Engineer: How does a small protein grip a site where exposed backbone and aromatic rings lie among charged side chains? The target is C-lysozyme inhibitor from Hyphomicrobiales.

Target sequence: MRFSLSLALFVLASAANATEAETAFLFDALHGKTPYHASWQKLMKLVQPTPDWLVQFNKNFDGVAGQMTTVTIEGKPYQISFVCKPTDCGEHKFVVLFDGNGERAYGALGGKDNEPAFFGAPTQAEQDAMAKAVKG

Starting 68-residue minibinder: QERKRFTILSSARVRVIKDGKSIDYLYSIVRDEDGNEYEQYEYEENGNTYYEYYDKDPKYQNLEPEEQ

Modelled complex:
């Protein structure tokens, strides 16, 4: 079957995604002089008041932070991750969405049972993607 | 004595950093048969899989009002 060969390639692509999971967390993107670091700092100025667990993360990277993964929004690839409150991650999460290889950053602060607050003027589609991640 | 079964509602890989130490987990929100939700942290050590669970937000557990 022609599609069987395509399925084999699809499986290999899935394995490649698992390999990427090993090498990039939000900390890795923010460490050093990167576009992600610069756009994150601008974003953090908008998040007021800043939750104490996010203050701690910004100070020394202590806390719980997610893997950097790719999400497609209206055909365009973005990178998405999060920071959350230790032991209470489901109710206290900050999602970050990066555009342009880290040149722009958007944020959503919330938990699985409340409407998130959005930062950085995201479009509705960007908000929807971040809201889904906040609830997850 | 039935074992609890969990439905995985969502999962993400996380890195937990504390005092310069770093551990990678699979973080999941899971639900038991009674509708109680938990935060599950899964890691592997020496070929064995280990789990740590934390209670969900009290407002999801139908806690007695109960601020007793």
């Amino acid at each position: 079957m022609r599609f069987s060969l395509s399925l084999a390639l699809f499986v290999l692509a899935s394995a490649a995604n698992a390999t990427e999971a090993e090498t990039a967390f939000l900390f890795d993107a923010l460490h050093g002089k990167t576009p992600y670091h610069a756009s994150w700092q601008k974003l953090m100025k908008l998040v007021q008041p800043t939750p104490d667990w996010l203050v701690q993360f910004n100070k020394n990277f202590d806390g719980v932070a997610g893997q950097m993964t790719t999400v497609t929004i209206e055909g365009k690839p973005y990178q998405i991750s999060f920071v959350c409150k230790p032991t209470d991650c489901g109710e206290h999460k900050f999602v970050v969405l990066f555009d342009g290889n880290g040149e722009r950053a958007y944020g959503a602060l919330g938990g699985k049972d409340n409407e998130p607050a959005f930062f950085g003027a995201p479009t509705q589609a960007e908000q929807d993607a971040m809201a889904k991640a906040v609830k997850g | 004595q039935e074992r609890k079964r969990f439905t995985i509602l969502s999962s993400a890989r996380v890195r937990v950093i504390k005092d310069g130490k770093s551990i990678d987990y699979l973080y999941s929100i899971v639900r038991d048969e009674d509708g109680n939700e938990y935060e599950q942290y899964e890691y592997e050590e020496n070929g064995n899989t280990y789990y740590e669970y934390y209670d969900k937000d009290p407002k999801y557990q139908n806690l007695e009002p109960e601020e007793q």

Analyst: The binder's second strand pairs with the backbone of target Gly63, Ala65 and Gln67, while other strands reach target Thr87 through Gly90. Every structure here is predicted, and each binding outcome is computed from those structures rather than measured.

Engineer: What does E39Q do? Binder Glu39, on the fourth strand, sits against the like-charged target Asp88 and hydrogen-bonds to the backbone of target Cys89 and Gly90.

Analyst: Predicted binding is unchanged, so the starting design stays. Glutamine trades the Gly90 bond for one to the backbone of target Thr87, and binder Ser10 loses its bond to target Gly136. These changes may offset any relief from repulsion.

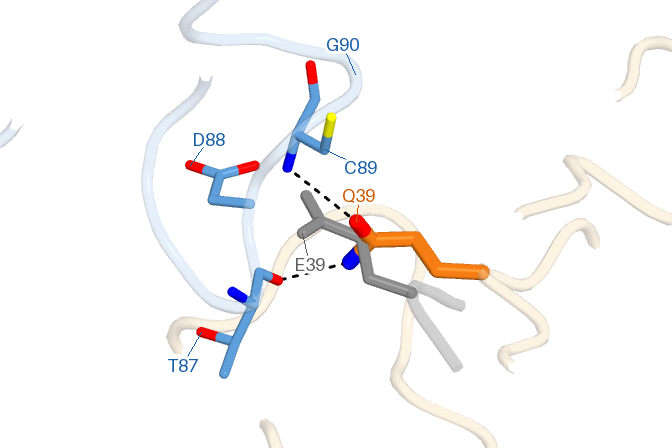
E39Q is shown with the old side chain gray, the new one orange, and target Thr87 through Gly90 blue. These views use one predicted model apiece and draw its polar contacts as dashes; only those that persist from model to model count as bonds in the text.

Engineer: And I17V? Binder Ile17, on the second strand, touches target Phe61 and Asp62 and pairs with target Gly63.

Analyst: Predicted affinity increases sharply, making this the running best. Valine keeps those contacts and adds target Phe27. Being one carbon smaller but still suited to a strand, it may settle more snugly.

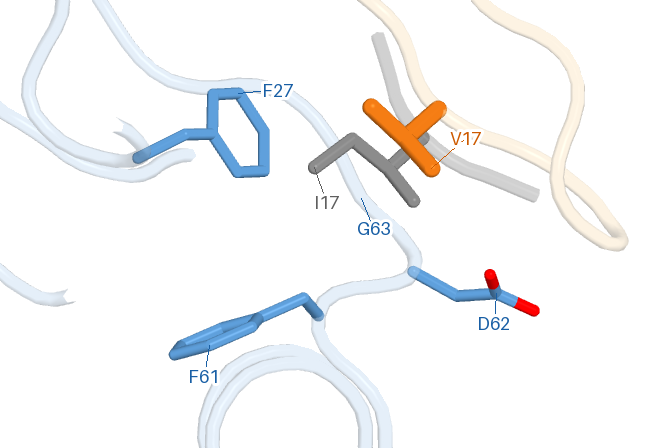
I17V is shown by target Phe27, Phe61, Asp62 and Gly63, with the old binder overlaid on the new pose.

Engineer: What about P58G, at a loop proline with no stable target contact?

Analyst: The replacement is predicted to stabilize the complex and is carried forward. The binder shifts, and its Gly58 backbone hydrogen-bonds to target Thr87. Removing proline's ring probably frees the loop to make that bond.

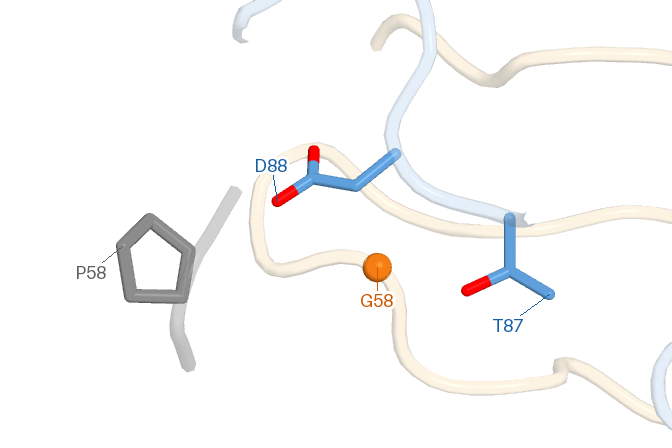
P58G is shown by target Thr87 and Asp88, with the old binder overlaid on the new pose.

Engineer: Binder Asp24, on the third strand, now rests against target Phe25. How does D24L fare?

Analyst: Predicted binding is greatly reduced, so aspartate stays. Leucine still touches Phe25, and binder Arg13 and Val14 even gain contacts, which leaves the loss unexplained.

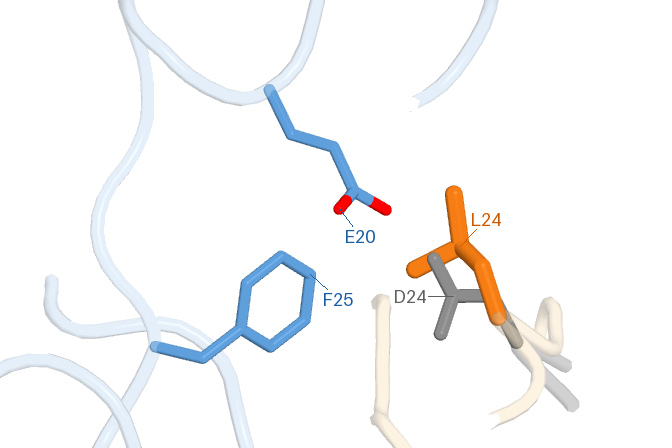
D24L is shown with target Glu20 and Phe25.

Engineer: On that strand, binder Ser22 grazes target Phe10. What comes of S22E?

Analyst: Predicted affinity decreases, and the variant is dropped. The binder moves, and glutamate finds no lasting partner. Its added length or charge may favor a poorer placement.

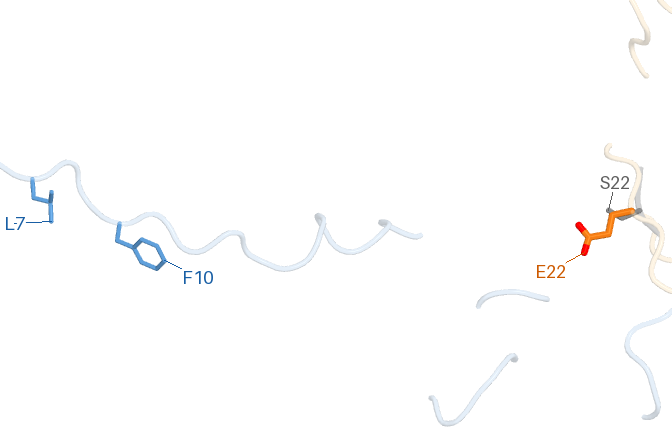
S22E is shown with target Leu7 and Phe10.

Engineer: What about E39D, shortening the glutamate that leans on target Asp88 and Cys89 and bonds to the nearby backbone?

Analyst: Predicted binding is improved, giving a new running best. Aspartate keeps the backbone bonds to target Cys89 and Gly90 but no longer presses against Asp88 or Cys89. The like charge remains close, so a better fit for the shorter side chain is the likelier cause.

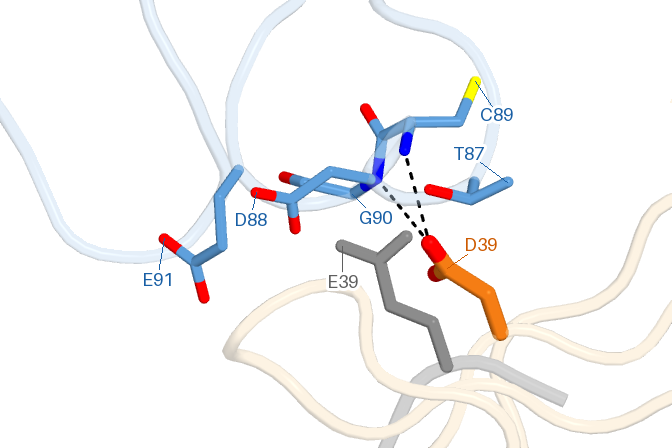
E39D is shown with target Thr87 through Glu91.

Engineer: Binder Glu52, on the fifth strand, has no consistent target partner. Does E52F matter?

Analyst: Predicted affinity holds level, so it is not kept. Phenylalanine meets target Leu12, and binder Ile23 meets target Phe10, but these contacts apparently add little.

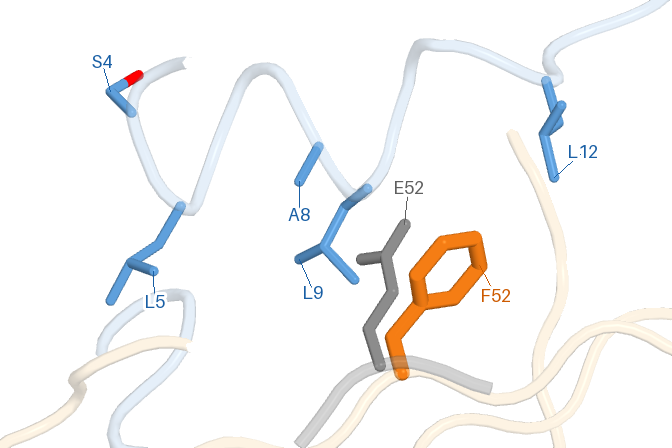
E52F is shown with target Leu5, Ala8, Leu9 and Leu12.

Engineer: And N62Q, at a loop asparagine that does not engage the target?

Analyst: Predicted binding is unchanged, and asparagine stays. Glutamine is likewise unengaged, which probably explains the tie.

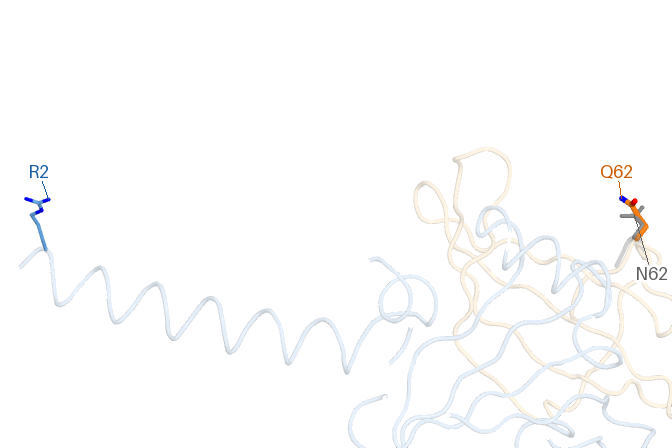
N62Q is shown with target Arg2.

Engineer: What does D24M do, where the binder's aspartate lies against target Phe25?

Analyst: It is predicted to destabilize the complex and is set aside. Methionine keeps that contact, and binder Val17 regains target Phe61. Both hydrophobic replacements lose, so aspartate's charge or small size may matter, though the contacts do not show how.

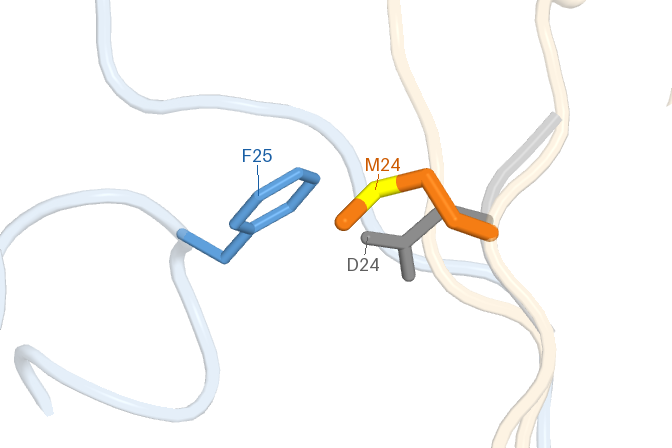
D24M is shown with target Phe25.

Engineer: Binder Arg15, on the second strand, touches target Phe25 and Phe27, forms a salt bridge with target Asp28 and pairs with target Ala65. What about R15Q?

Analyst: Predicted affinity decreases, so arginine remains. Glutamine retains Phe25 and the backbone pairing but loses Phe27 and the salt bridge, the likely cost. Binder Asp24 also parts from target Phe25.

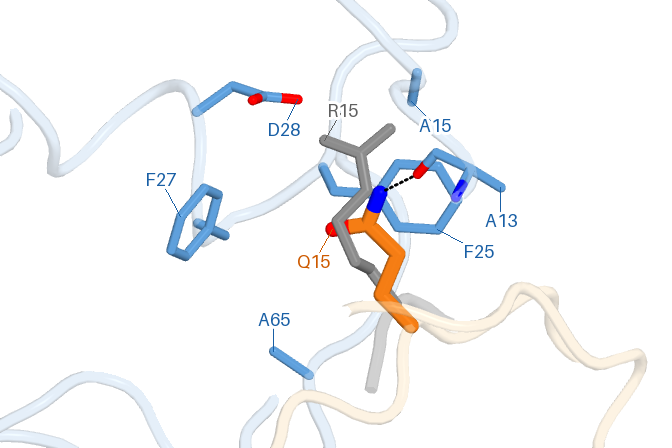
R15Q is shown with target Phe25, Phe27, Asp28 and Ala65.

Engineer: And Y43L, at a fourth-strand tyrosine without sustained target contact?

Analyst: Predicted binding is about the same, and the running best stands. Leucine also stays off the interface, so it probably has little to influence.

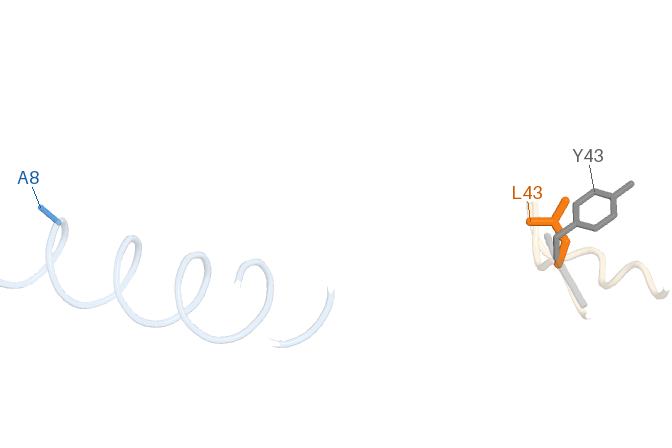
Y43L is shown with target Ala8.

Engineer: How does E52L do at the binder's unengaged Glu52?

Analyst: It leaves predicted affinity level and is not adopted. Leucine finds no regular partner either.

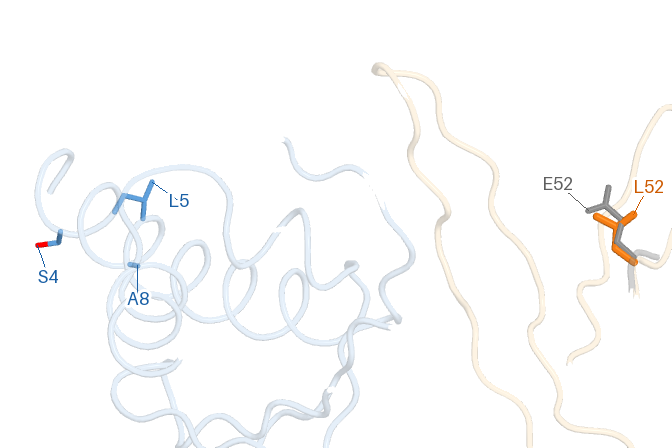
E52L is shown with target Ser4, Leu5 and Ala8.

Engineer: Binder Glu44, on the fourth strand, has no firm target contact. What follows from E44Q?

Analyst: Predicted binding is unchanged, so glutamate stays. Glutamine only brushes target Leu12, presumably too lightly to count.

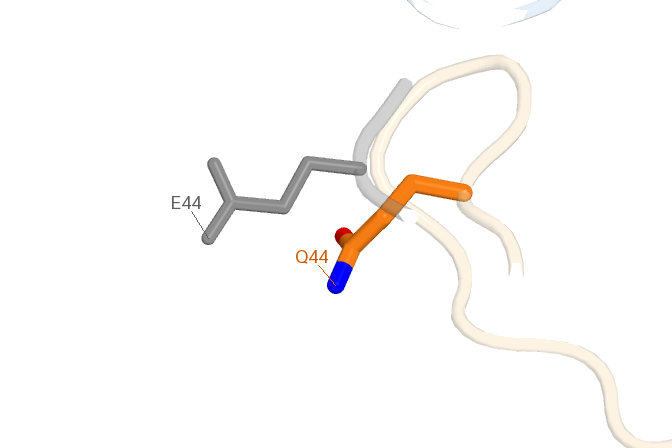
E44Q is shown with no target residue near enough to draw.

Engineer: And E45R, reversing the charge of its equally unengaged neighbor?

Analyst: Predicted affinity neither increases nor decreases appreciably, and the variant is left behind. Arginine makes no persistent contact, suggesting that charge matters little here.

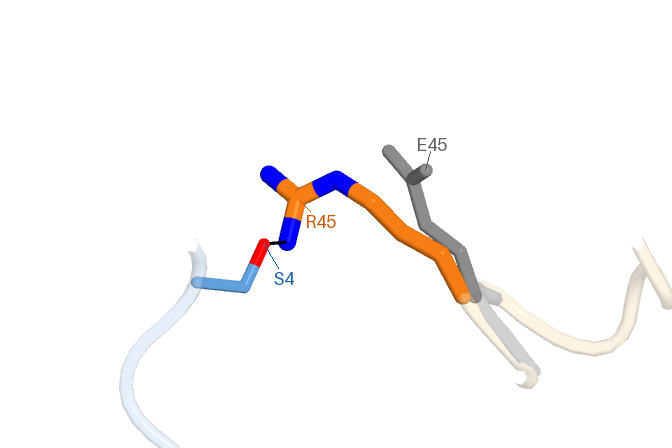
E45R is shown by target Ser4, with the old binder overlaid on the new pose.

Engineer: What about E52V, putting a strand-favoring residue in place of the binder's partnerless Glu52?

Analyst: Predicted binding is unchanged, and the running best holds. Valine just skims target Ala8. With three hydrophobic replacements all neutral, this position seems peripheral.

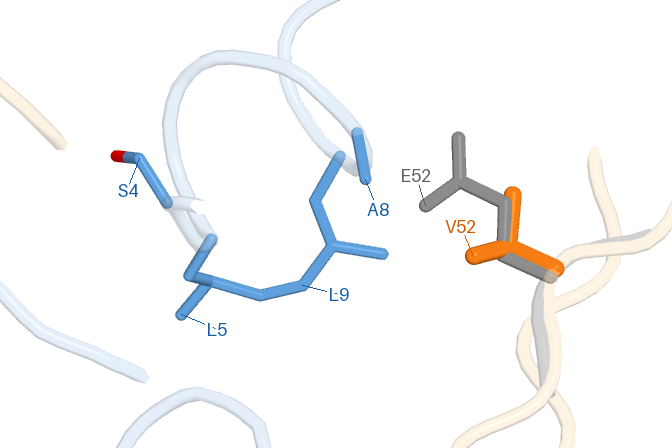
E52V is shown with target Ser4, Leu5, Ala8 and Leu9.

Engineer: How does R15N fare, replacing the arginine that spans target Phe25, Phe27 and Asp28?

Analyst: It is predicted to destabilize the complex severely and is discarded. Asparagine keeps Phe25 and the pairing with target Ala65 but loses Phe27 and the salt bridge. Binder Arg13 also loses target Phe25, and binder Val17 loses target Phe27. That wider loosening may explain why the drop is so large.

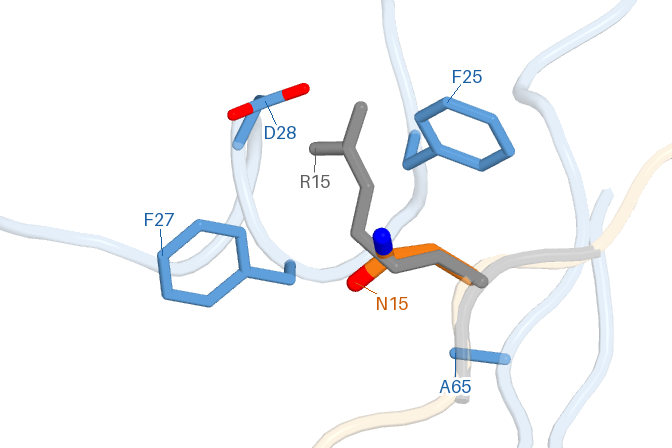
R15N is shown with target Phe25, Phe27, Asp28 and Ala65.

Engineer: Which design is best overall?

Analyst: I17V+E39D+P58G, whose predicted binding is greatly improved over the start.

Its sequence: QERKRFTILSSARVRVVKDGKSIDYLYSIVRDEDGNEYDQYEYEENGNTYYEYYDKDGKYQNLEPEEQ

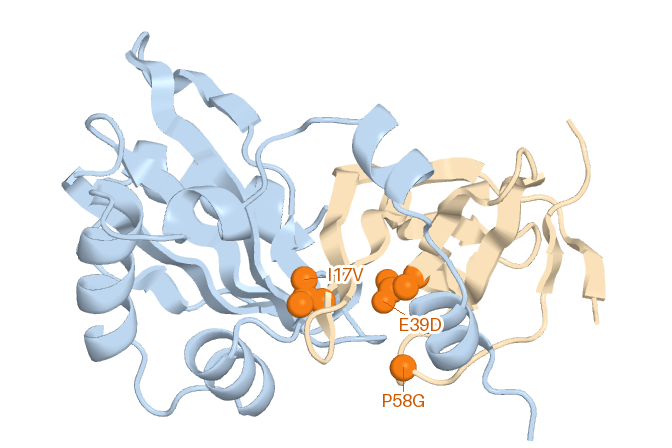
The final complex is shown with the target pale blue, the binder pale orange, and the side chains changed by I17V+E39D+P58G as orange spheres.

Engineer: What does this target want from a binder?

Analyst: The predictions favor a strand paired with target Gly63, Ala65 and Gln67. On it, they prefer valine over isoleucine at binder position 17, beside target Phe27, and arginine at 15, long enough to cover both phenylalanines and charged to meet target Asp28. Near target Thr87 through Gly90, they favor a short hydrogen-bond acceptor, aspartate, at binder position 39 and a flexible glycine at 58.

Other modelled contacts are untested by replacement. Binder Ala12, Val14 and Val16 cover the hydrophobic patch of target Val64 and Phe82, binder Tyr27 and Tyr54 rest on target Cys89 and Thr87, and binder Glu37 forms a salt bridge with target Lys112.

On the binder, the predictions disfavor shorter neutral amides at 15, leucine or methionine in place of Asp24, and glutamate at 22. The replacements at 43, 44, 45, 52 and 62 bring no predicted gain, even when they add a hydrophobic contact.